# Editing a minibinder against ketohydroxyglutarate aldolase

The binder covers a face of β-strands, bordered by short helices, on ketohydroxyglutarate aldolase from Nesterenkonia. Valines, leucines and threonines line this surface, with charged residues around it. The 72-residue minibinder meets it with two helices and a loop.

Target sequence: MTEQEWVVTVADVYLTHLDDVIADLESVGFRPSGVLRSLGQVTGCTSAAHASADSVRGALASVTGVTAVDAVHRYRAAPPDADIQ

Starting design: SNNESEFDFYYIQAIIKELVKKKAKKGFSIDEMVKIFIKAMEEYDGKPEYSEEEIKEMMTEAYKEYLKEQQQ

In silico complex, binder last:
Amino acid sequence: MTEQEWVVTVADVYLTHLDDVIADLESVGFRPSGVLRSLGQVTGCTSAAHASADSVRGALASVTGVTAVDAVHRYRAAPPDADIQ
Amino acid sequence: SNNESEFDFYYIQAIIKELVKKKAKKGFSIDEMVKIFIKAMEEYDGKPEYSEEEIKEMMTEAYKEYLKEQQQ
């Protein structure tokens, strides 16, 4: 299994503590790749070797300050659409 | 040739979806949300890969989905 990519959204009241939220995300296996501070959104990935995507999403969503966790599914659209005429 | 772009279409869709949920309930217009998104992307890494019009189309789609979710 490859890595799973996510967009994690943080509550506005936690934006002044965003670095702490990010550290908590890292403690459950999240590796951040981009931070949109004014939006409170963090992009990144997790390793899915031992856990289902649903279980990983639950762990990320349980971090204090997180209001949403959205999976990024890049492989479903790009190659088939490019091939279909 | 590869899919290593950090802010490609799929990331943008998820980002915009949650931005709309946060701002539309506070009464922000689609145009205001587009400007908020573009400013955030410029602060992060410069110019976005998509034009303002393309971003507005994505924001409009997300707003329609938000309205559907507000229905019972």

All structures here are computed, and every outcome comes from evaluating the modelled interface rather than from measurement. Each variant is made from and compared with the reference, the best design so far. Residues belong to the binder unless marked as the target's.

## Y10P and E18N

Problem: What do Y10P and E18N do in helix 1?

Solution: The pair is predicted to be tolerated, and the reference stays. P10 gives up packing against target H73 and R74. N18 hydrogen-bonds to target T9 and D70 and removes a negative charge beside that aspartate, which may compensate.

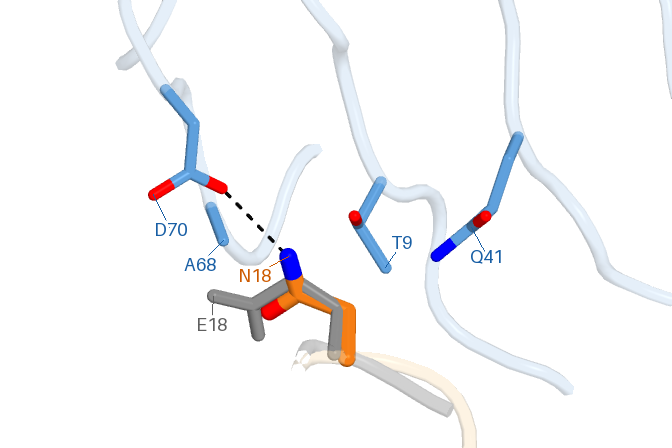
E18N near target T9 and D70, with the old side chain gray, the new one orange and target residues blue. Each close-up shows one of several predicted models, with close polar atoms joined by dashes; a bond that most other predictions lack is treated as absent in the text.

## S5M

Problem: Does S5M, in the loop, matter?

Solution: Predicted affinity is about the same. Serine only grazes target R74, and methionine finds no lasting partner.

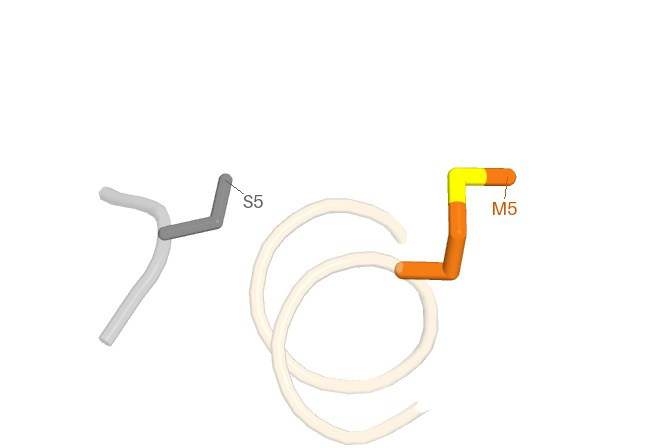
S5M, with the old binder laid onto the new pose and no target residue close enough to draw.

## E18K and Y44L

Problem: How does E18K fare with Y44L in helix 2?

Solution: The modelled interface deteriorates. K18 forms a salt bridge with target D70 but stops packing against target T9 and A68. L44 loses tyrosine's hydrogen bond to the target S33 backbone. Such losses may outweigh the charge pairing.

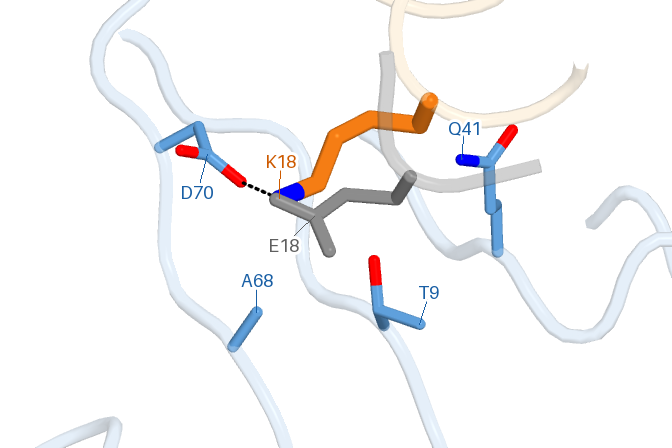
E18K beside target T9, A68 and D70.

## A40P

Problem: What follows from A40P in helix 2?

Solution: Predicted affinity is far lower. Alanine rests against target L39, whereas the variant cannot be placed reliably. Proline lacks a backbone amide hydrogen and probably disrupts the helix.

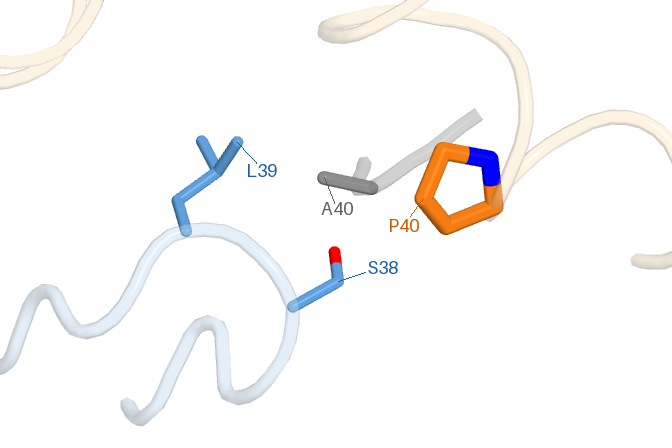
A40P laid onto the earlier design's pose, near target S38 and L39.

## A14I

Problem: How does helix 1 respond to A14I?

Solution: The edit is predicted to be advantageous, and this variant becomes the reference. Alanine touches only target V7, while isoleucine also reaches target D70 and V72. It appears to fill spare room over the strands, although I15 loses contact with target V7.

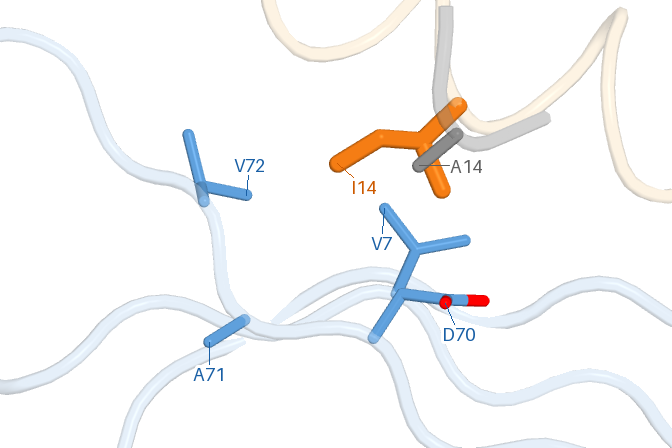
A14I among target V7, D70 and V72.

## A40V and E43F

Problem: What happens when A40V and E43F make helix 2 more hydrophobic?

Solution: Predicted affinity is lower. V40 touches target L36 as well as L39, while F43 loses glutamate's faint contact with target S38. Valine's poor helix propensity or an unpartnered phenylalanine could be responsible.

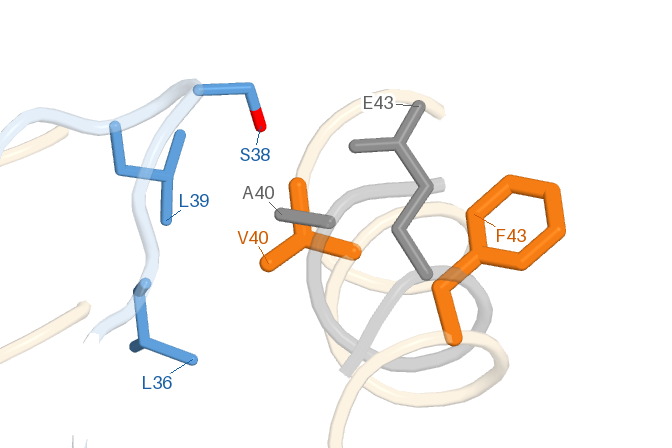
A40V and E43F with target L36, S38 and L39.

## E18L

Problem: What comes of removing a charge through E18L?

Solution: It is predicted to be damaging. Leucine still touches target D70 but leaves target T9 and A68. Nearby, K17 loses its salt bridge, and I15 and K22 lose hydrogen bonds, suggesting that a polar residue at 18 supports its neighbours.

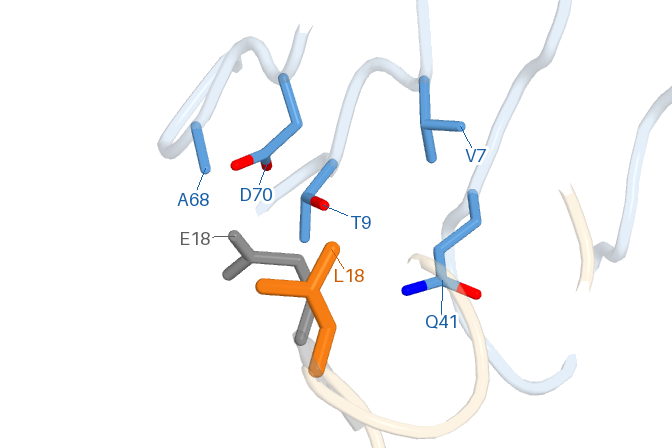
E18L near target T9, Q41, A68 and D70.

## Y10F and E18N

Problem: How does E18N fare alongside Y10F?

Solution: The modelled interface holds level, and neither edit is kept. F10 lies against target R74 as tyrosine does. Unlike leucine, N18 retains target T9 and hydrogen-bonds to target D70, consistent with a polar preference.

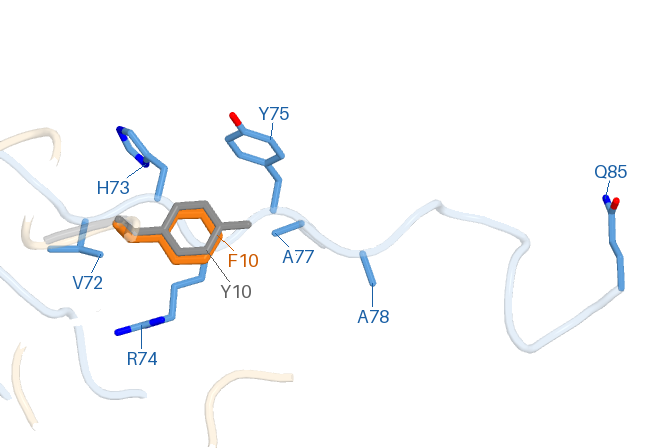
Y10F beside target V72, H73 and R74.

## S5M alongside I14

Problem: What does S5M do with I14 in place?

Solution: Again it is predicted to be tolerated, without gain. Methionine now reaches target S33 where serine has no stable contact, but this apparently adds little.

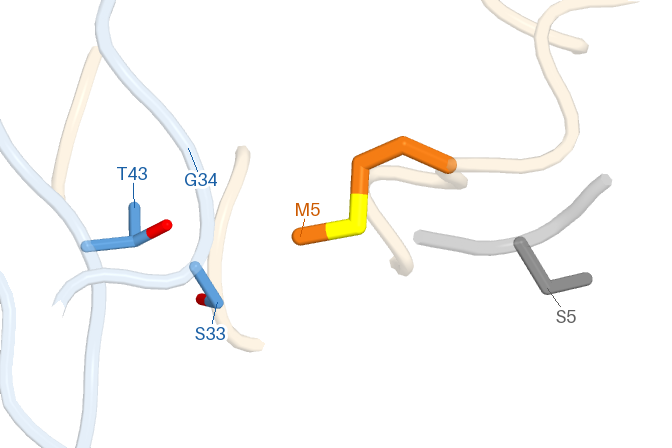
S5M near target S33, G34 and T43, with the old binder laid onto the new pose.

## I14V and I15V

Problem: What is the effect of trimming helix 1 side chains with I14V and I15V?

Solution: Predicted affinity is lower. V14 no longer reaches target V72, and V15 gains target V7 but loses the backbone hydrogen bond to target Q41. Isoleucine's length seems useful at one or both positions.

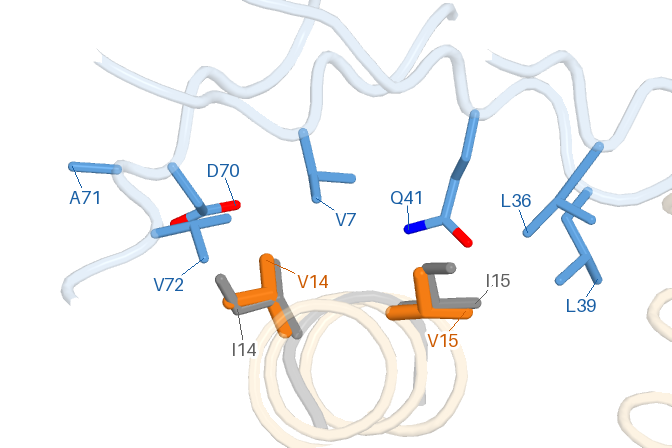
I14V and I15V over target V7, L36, Q41 and V72.

## Y11T and Q13L

Problem: Do Y11T and Q13L, both in helix 1, shift the prediction?

Solution: Predicted affinity is essentially unchanged. Y11 hydrogen-bonds to target E5 and packs against target V7, T43 and V72, which T11 merely brushes. Residue 13 has no stable partner either way. The contacts do not explain why the loss costs so little.

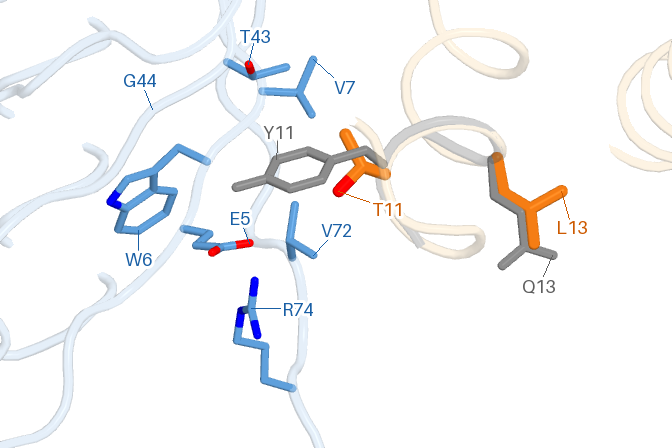
Y11T and Q13L with target E5, V7, T43 and V72.

## E6H and A40F

Problem: What results from pairing the loop edit E6H with A40F?

Solution: The modelled interface deteriorates sharply. H6 loses only a glancing contact with target S33. F40 reaches target L36 in addition to L39, while M41 loses target L36, suggesting that the ring crowds out its neighbour.

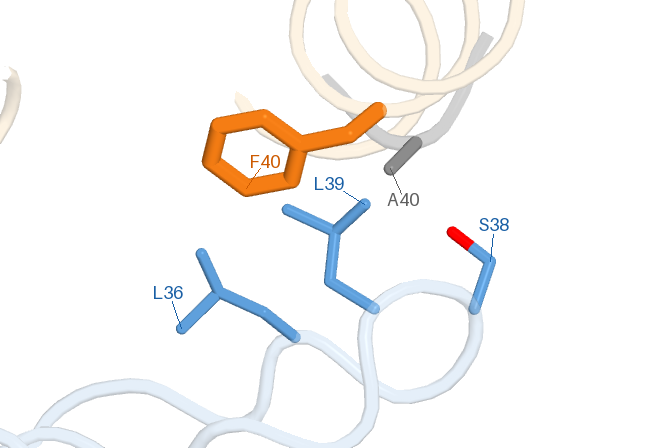
A40F against target L36, S38 and L39.

## E6S and F7Y

Problem: What results from E6S and F7Y in the loop?

Solution: The modelled interface improves, making this variant the reference. Y7 keeps phenylalanine's packing against target L36 and T43, leaves target G34, and adds a hydrogen bond to target T43. S6 has no stable contact, and L19 now meets target L39. The new tyrosine hydroxyl is a plausible cause, but neither edit is tested alone.

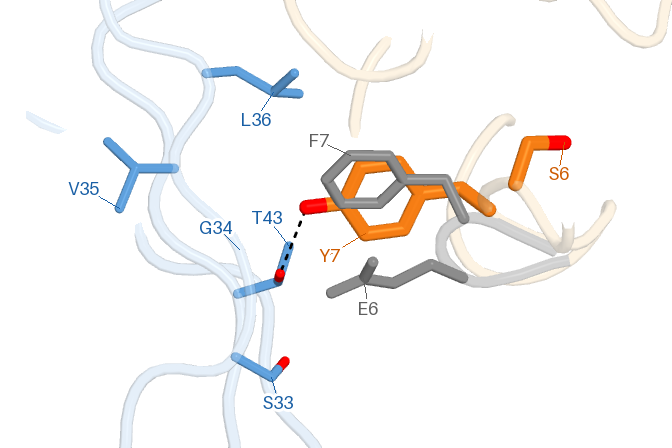
F7Y and E6S near target S33, L36 and T43.

## Y11S and Y44L

Problem: What happens when Y11S and Y44L replace a tyrosine in each helix?

Solution: Together they are predicted to be very damaging. S11 loses the hydrogen bond to target E5 and most packing, while L44 keeps target L36 but loses target G34. The earlier tolerance of Y11T points toward Y44L or the combined loss, though serine may also serve less well than threonine.

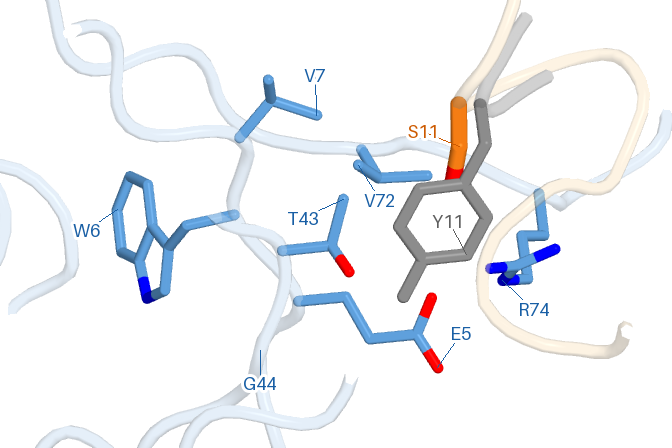
Y11S near target E5, V7, V72 and R74.

## K22P and M41L

Problem: How do K22P in helix 1 and M41L in helix 2 fare?

Solution: Predicted affinity is lower. Proline gives up lysine's salt bridge to target D12 and its hydrogen bonds to the backbone of target V10 and L39. L41 scarcely reaches target L36, where methionine packs. Either loss could matter.

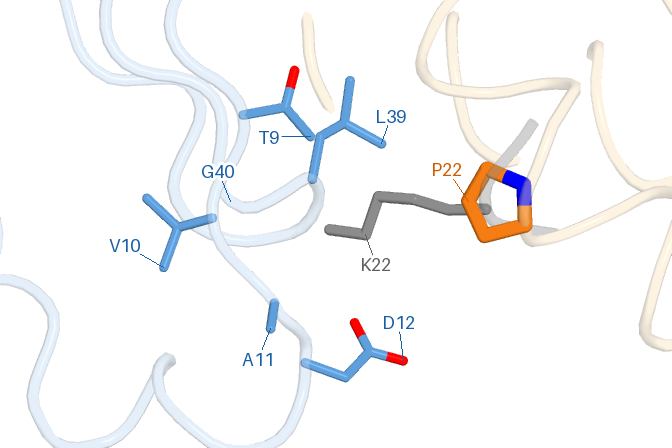
K22P near target V10, D12 and L39.

## L19F and K22Y

Problem: What do the aromatic edits L19F and K22Y do in helix 1?

Solution: The modelled interface deteriorates greatly. F19 keeps leucine's contact with target L39. Y22 hydrogen-bonds to target D12 but lacks lysine's salt bridge and bonds to the target backbone, and K17 loses its bridge to target D70. Lost charge pairing probably contributes.

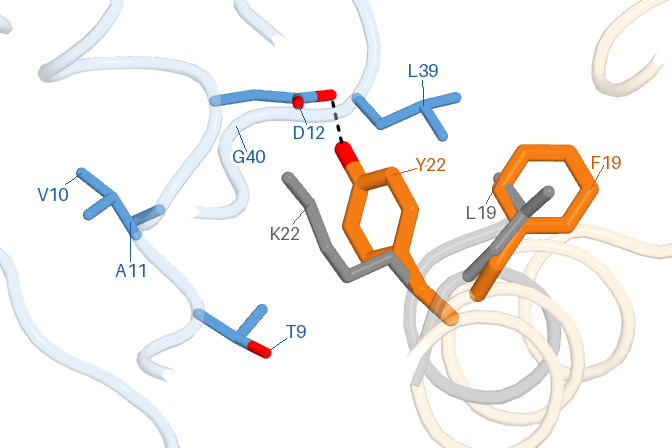
K22Y and L19F with target T9, V10, D12 and L39.

## The final design

The best design carries E6S, F7Y and A14I. Its predicted affinity is far higher than the starting design's, and its interface is modelled with confidence.

Final sequence: SNNESSYDFYYIQIIIKELVKKKAKKGFSIDEMVKIFIKAMEEYDGKPEYSEEEIKEMMTEAYKEYLKEQQQ

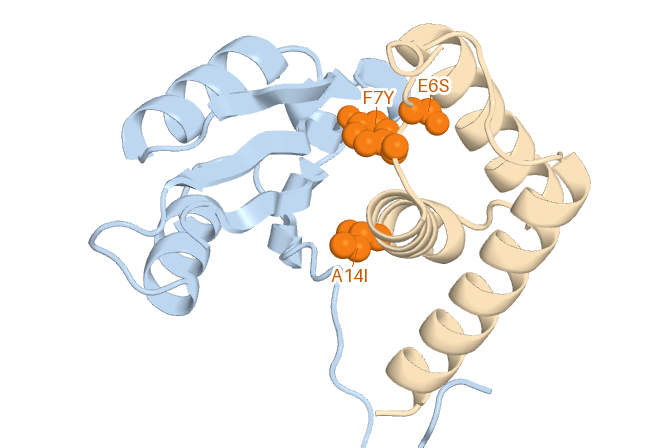
The final complex, with the target pale blue, the binder pale orange and the side chains changed by E6S, F7Y and A14I as orange spheres.

## What this target wants

The predictions favor hydrophobic coverage of the strands: I14 over target V7 and V72, the only gain traced to a single edit, with Y7, I15, M41 and Y44 around target L36. Tyrosine at 7, introduced alongside S6, also offers target T43 a hydrogen bond.

Around this patch, they favor lysines at 17 and 22, facing target D70 and D12 respectively, and glutamate or asparagine at 18. Positions 5, 10 and 13 appear more permissive, and 11 accepts threonine.

They favor keeping alanine at 40, against target L39, and avoiding proline there or leucine at 18. Larger residues at 40, valines at 14 and 15, and replacements of K22 or Y44 also look unfavorable, although that evidence comes from paired edits.